User: Which surface does this nanobody cover on its target, an RNA-binding S4 domain-containing protein from Bacteroidota?

Target: MDKLRVDKWLWSVRIFKTRTLATNNCKKGNIKINGEKAKASANISVGDEIGVHKNGFNLVFKVQKLIAKRVGAPLAVECYEDHTSEEELNKFNDWFIGKARPEIREKGAGRPTKKERRTLEDFKDGFID

Nanobody: QLQLVESGGGLVQAGGSLRLSCTASGFASLMGWFRQGPGKEREFVASIFSSGGITYYADSVKGRFTISRDNAKNTLYLQMNSLKSEDTAVYYCAALDMRVGPDSPGDVYWGKGTRVTVSS

Predicted starting complex, target first:
Amino acid sequence: MDKLRVDKWLWSVRIFKTRTLATNNCKKGNIKINGEKAKASANISVGDEIGVHKNGFNLVFKVQKLIAKRVGAPLAVECYEDHTSEEELNKFNDWFIGKARPEIREKGAGRPTKKERRTLEDFKDGFID
Amino acid sequence: QLQLVESGGGLVQAGGSLRLSCTASGFASLMGWFRQGPGKEREFVASIFSSGGITYYADSVKGRFTISRDNAKNTLYLQMNSLKSEDTAVYYCAALDMRVGPDSPGDVYWGKGTRVTVSS
Repeated sequence: MDKLRVDKWLWSVRIFKTRTLATNNCKKGNIKINGEKAKASANISVGDEIGVHKNGFNLVFKVQKLIAKRVGAPLAVECYEDHTSEEELNKFNDWFIGKARPEIREKGAGRPTKKERRTLEDFKDGFID
Repeated sequence: QLQLVESGGGLVQAGGSLRLSCTASGFASLMGWFRQGPGKEREFVASIFSSGGITYYADSVKGRFTISRDNAKNTLYLQMNSLKSEDTAVYYCAALDMRVGPDSPGDVYWGKGTRVTVSS
């Protein structure tokens, strides 16, 4: 296999939970191939860099393997290298340690949703249920 | 369903050293250590990404603690040197898969903790 639709790959390697989420994020302009906004049907190859705007973070993954079936997490992580910038990793780390950053909710959002607030509070409390 | 098991805690004299380990049942993009001292809120200690070896430390431990990981063994380490009485705490391993993000309940996984006591 030397090419695959980007939306199918994103689902197969577990970046999105469903194929529909992957397709819709392409349609919203949240997905880039080598820096260019991508249609859901656009094909990718090994070595392409996939930009993913998700949950306020700009993640970047270099394609290592093309797979057309959704796989478990250990196999999924072998299909890409994380090329996310240090600046974005700093933002992710701040989220991890429980510091609320306005950029996750900056545009018109006001307070985080109940779900988002519970996740931040669980993280600060240090419990995994 | 990621499981995390800490080990290596114990009693140590001030100025001493201790090495904590955390074994994960699978891969995690970001792993870290948190601690909760007696009567205190849980606080961040250190974290490390699987890619690039990028590390972060709380100011209170910089220069004394070193975080590392062995991705082949899914194991996280914390080397603690020049220990002080204020380092006394239960140390918790935490892990996160970056792909799922902050809006998914239960995406952060925690161990049960390992107790470190630093005597004066």

Reply: Mainly a helical, largely hydrophobic patch spanning target Leu89 to Ile97, plus Val77 and the area around Lys54. Every structure and binding verdict here is computed from a modelled interface, not measured. Numbering is sequential along each chain, not an antibody scheme. Mutated residues are the binder's, their contact partners are the target's, and the baseline is the best design so far.

User: Phe49 touches Leu89, Phe92 and Asn93; Tyr56 hydrogen-bonds to Asn90. Predict the consequence of F49D with Y56H for target engagement.

Reply: Much weaker predicted engagement. No reliable pose emerges, so contacts cannot explain it, though aspartate plausibly suits that greasy patch poorly.

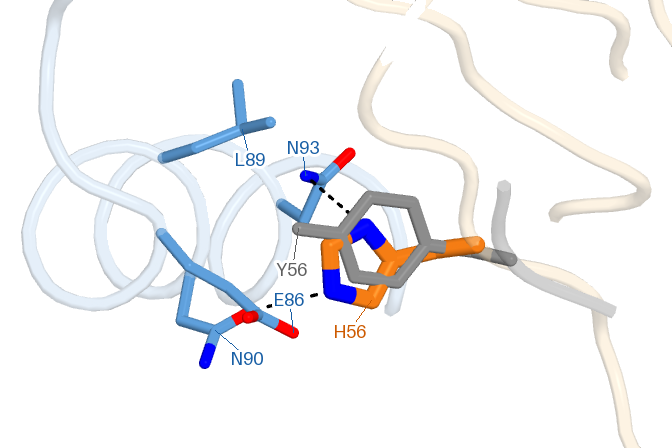
Y56H (old side chain gray, new orange) near target Asn90 and Asn93 (blue). Each close-up shows one of several predicted models, with close polar atoms joined by dashes; some don't hold up in repeat predictions, and the text doesn't count them.

User: Ser51 grazes Asp82, Gly101 grazes Asn55, and Gly52 and Ser104 lack steady partners. Your verdict on S51L, G52R, G101D and S104D: help, hindrance or neither?

Reply: A predicted help, and the new baseline. The binder repositions, with Leu51 against Val77 and Arg52 salt-bridging Asp82. Those contacts may explain the gain, since the new aspartates touch little.

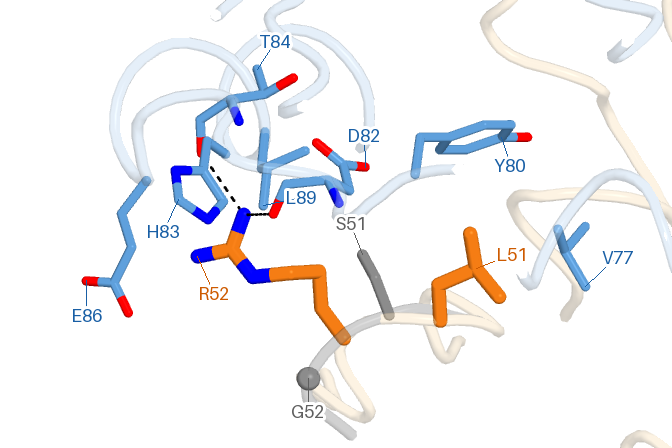
G52R and S51L near target Val77 and Asp82.

User: Leu30 touches Phe92 and Phe96, Pro102 touches Asn55, and Pro105 has no stable contact. Predict how L30F, P102L and P105D affect complex formation.

Reply: It is predicted to be about unchanged, so the baseline stays. Phe30 meets Phe92 and Asn93, Leu102 meets Lys54, and Asp105 meets Lys114, but Arg52 leaves Leu89. Gains and losses may cancel.

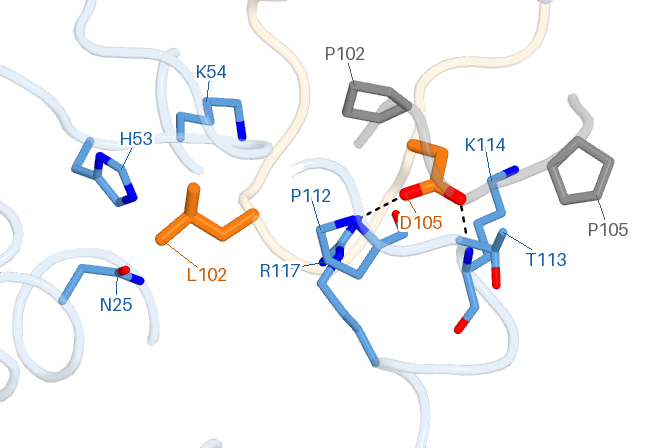
P102L and P105D near target Lys54 and Lys114.

User: Leu96 contacts Phe92 and Phe96; Met98 contacts Leu89 and Phe92. How do L96A and M98P affect the favourability of binding?

Reply: It is predicted to rise, and both are kept. Ala96 additionally reaches Trp95, while Pro98's backbone hydrogen-bonds to Lys54. A smaller side chain and stiffer loop may seat the binder better.

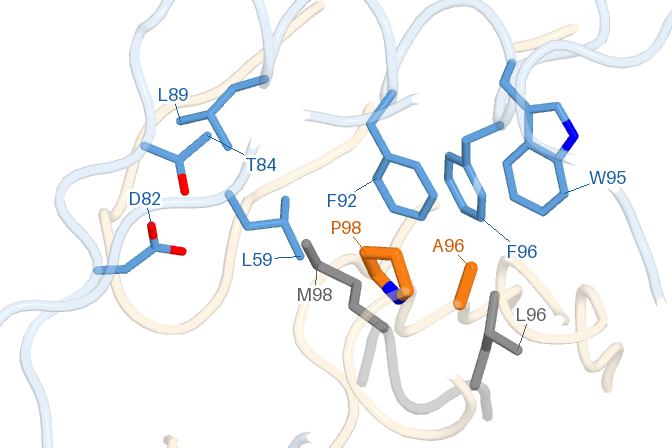
M98P and L96A near target Phe92, Trp95 and Phe96.

User: Gly32 skims Phe96, and Ala94 rests against it. Would G32D with A94G improve our hit?

Reply: No, a large predicted setback. Asp32 presses on Phe96, while Gly94 nearly loses it. Burying charge against that ring while removing a methyl group is probably costly.

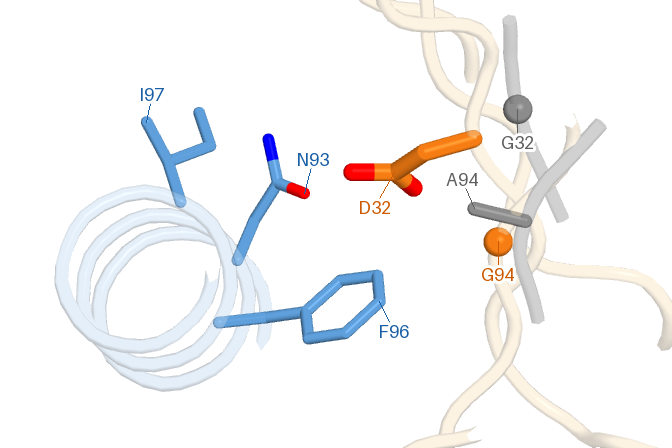
G32D and A94G near target Phe96.

User: Phe27 touches Val77; Leu30 touches Phe92 and Phe96. What do F27Y and L30K mean for engagement?

Reply: Much weaker engagement is expected. Tyr27 moves to Ala73, and Lys30 hydrogen-bonds to Asn93, which may not repay placing a charge beside two aromatic rings.

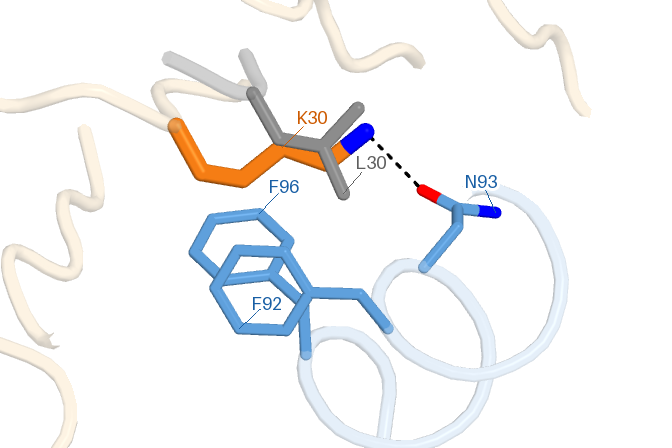
L30K near target Phe92, Asn93 and Phe96.

User: Ala28 has no regular partner, Leu30 touches Phe92 and Phe96, and Pro102 now touches Phe16 and Lys54. Do A28I, L30F and P102L help, hinder or neither?

Reply: They are predicted to help, and join the baseline. Phe30 keeps both rings and adds Asn93, while Ile28 and Leu102 touch little. Fuller packing may contribute, but L30F and P102L also appear in the earlier neutral design, so context seems important.

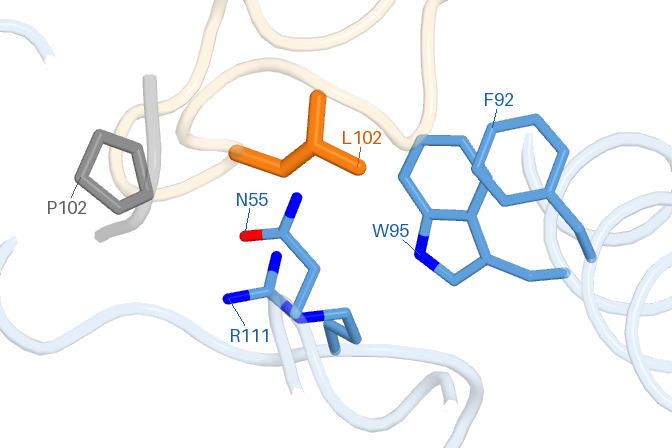
P102L near target Asn55 and Trp95.

User: Phe49 now contacts Asp82 and Leu89; Val100's backbone bonds to Asn55. Predict the effect of F49Y and V100R on complex formation.

Reply: Essentially no predicted effect, so neither is adopted. Tyr49 adds a hydrogen bond to Asp82. Arg100 keeps the backbone bond, which presumably needs no particular side chain.

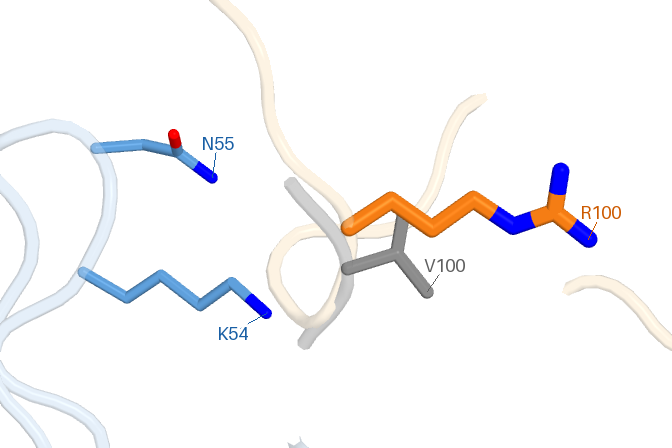
V100R near target Lys54 and Asn55.

User: Phe30 lies against Phe92, Asn93 and Phe96, the last of which Gly32 grazes. How does binding favourability respond to F30Y and G32I?

Reply: The computed favourability falls sharply. Tyr30 hydrogen-bonds to Asn93 and Ile32 meets Phe96, but binder Phe34 and Ser47 lose that ring, suggesting crowding.

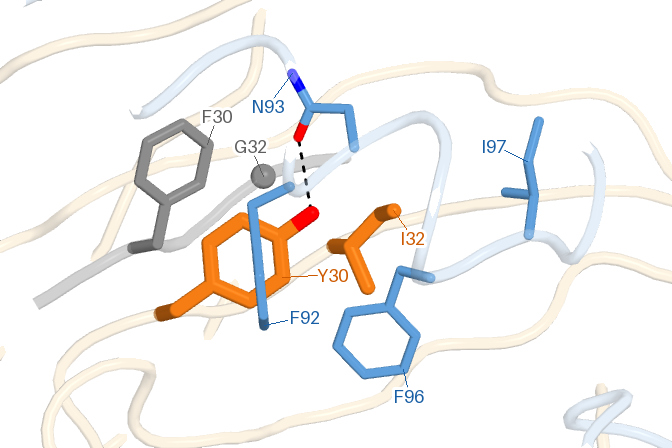
F30Y and G32I near target Asn93 and Phe96.

User: Asp101 now salt-bridges Lys54, and Pro105 brushes Thr119. Would swapping to D101L with P105G be an improvement?

Reply: No, a predicted setback. Leu101 only skims Lys17 and Lys54, and Gly105 skims Arg118. The lost salt bridge is a plausible cause, as is a looser loop.

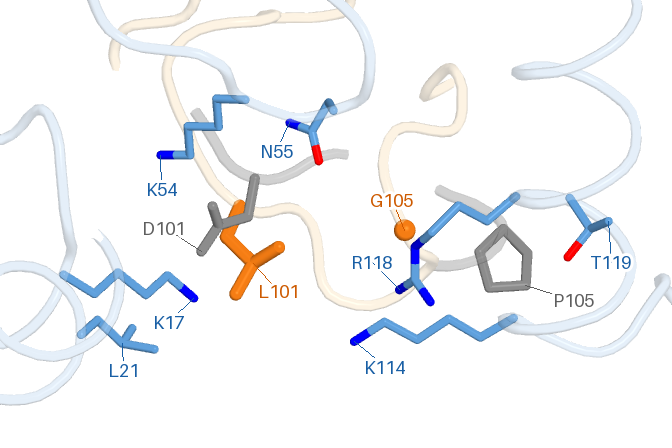
D101L and P105G near target Lys54 and Arg118.

User: Phe30 contacts Phe92, Asn93 and Phe96; Tyr56 bonds to Asn90. Predict engagement after F30K and Y56T.

Reply: It is modelled as far weaker. Both new residues hydrogen-bond to Asn93, but Thr56 misses Asn90. Lost aromatic packing and buried charge probably outweigh those bonds.

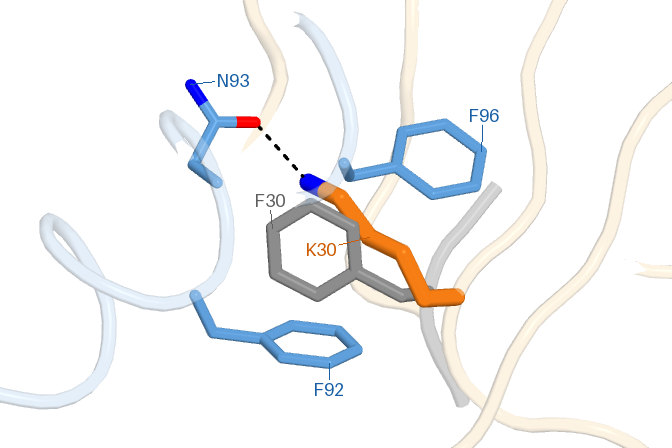
F30K near target Phe92, Asn93 and Phe96.

User: Phe49 touches Asp82 and Leu89; Val108 touches Trp95, Phe96 and Lys99. What is your verdict on F49Y with V108I?

Reply: A predicted help, and both carry forward. Tyr49 again bonds to Asp82, and Ile108 keeps valine's partners. Since F49Y with V100R is neutral, snugger packing by isoleucine may matter, though no design isolates it.

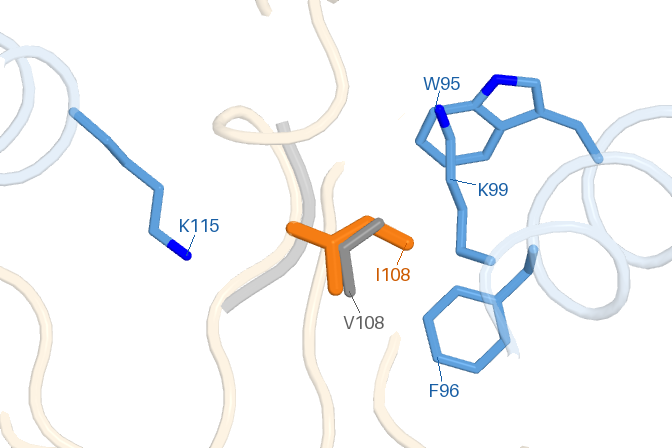
V108I near target Trp95, Phe96 and Lys99.

User: Phe27 now covers Ala73 and Val77, while Gly32 grazes Phe96. How does complex formation fare with F27L and G32A?

Reply: It is predicted to be disfavoured. Leu27 retains only Val77, and Ala32 meets Phe96 as binder Ser47 loses it. Even a methyl group may crowd this spot.

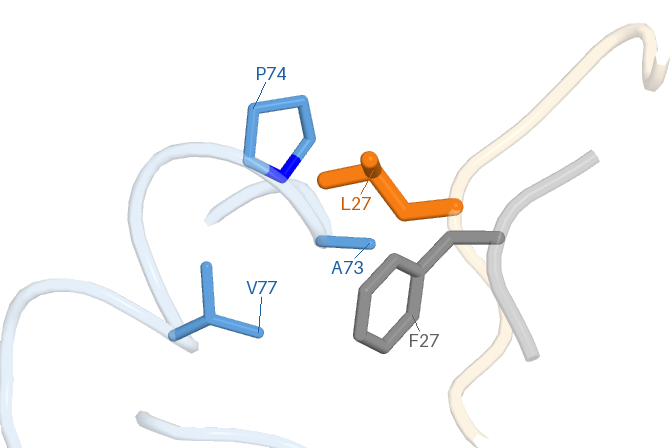
F27L near target Ala73 and Val77.

User: Phe27 covers Ala73 and Val77, Ser47 bonds to Asn93, Arg99 bonds to Tyr80 and touches Phe61, and Tyr109 has no lasting contact. How do F27M, S47I, R99L and Y109H affect binding favourability?

Reply: It is predicted to drop steeply. Met27 keeps both partners, Ile47 touches Phe96 and Ile97, and Leu99 touches Ile15 and Leu59. Greasy contacts apparently cannot replace the side-chain hydrogen bonds.

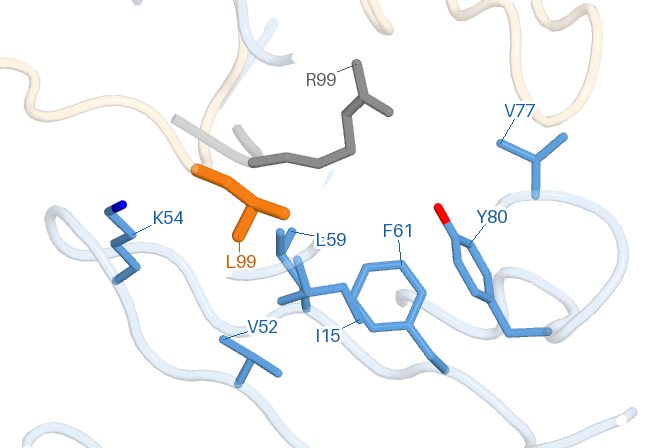
R99L near target Ile15, Leu59 and Tyr80.

User: Arg52 salt-bridges Asp82, Asp97 brushes Phe92, Gly106 lacks steady partners, and Ile108 touches Trp95, Phe96 and Lys99. Would R52T, D97W, G106D and I108D improve our hit?

Reply: No, a major predicted setback. Thr52 hardly reaches Asp82, while Trp97 and Asp106 find no steady partner. Asp108 salt-bridges Lys99 but abandons both rings, probably a poor trade.

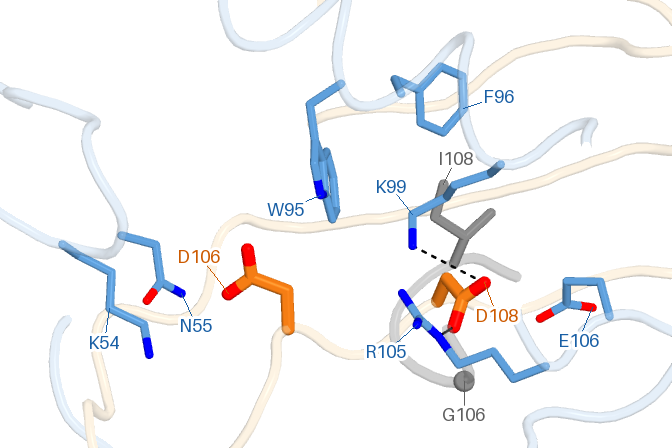
I108D and G106D near target Trp95, Phe96 and Lys99.

User: Which design is best overall?

Reply: The one combining A28I, L30F, F49Y, S51L, G52R, L96A, M98P, G101D, P102L, S104D and V108I. It is predicted to bind far better than the start, with a confidently modelled interface.

Sequence: QLQLVESGGGLVQAGGSLRLSCTASGFISFMGWFRQGPGKEREFVASIYSLRGITYYADSVKGRFTISRDNAKNTLYLQMNSLKSEDTAVYYCAAADPRVDLDDPGDIYWGKGTRVTVSS

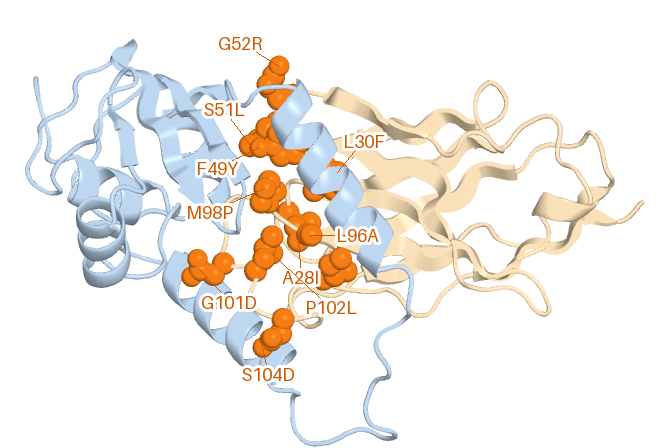
The final complex, with target pale blue, binder pale orange and mutated side chains as orange spheres.

User: What does this target want from a binder?

Reply: The predictions favour nonpolar packing around target Phe92, Trp95 and Phe96, supplied by binder Phe30, Phe34, Pro98 and Ile108, with small Gly32, Ala94 and Ala96 leaving room. Binder Phe27 and Leu51 cover target Val77.

Around that core they favour matched polar partners: binder Arg52 and Tyr49 for target Asp82, Asp101 for Lys54, Ser47 for Asn93, Tyr56 for Asn90, and Arg99 for Tyr80.

They argue against removing those pairings, enlarging binder position 32, placing polar groups at 30, or putting aspartate at 49 or 108. Because the mutations come in groups, each single-position preference remains an inference.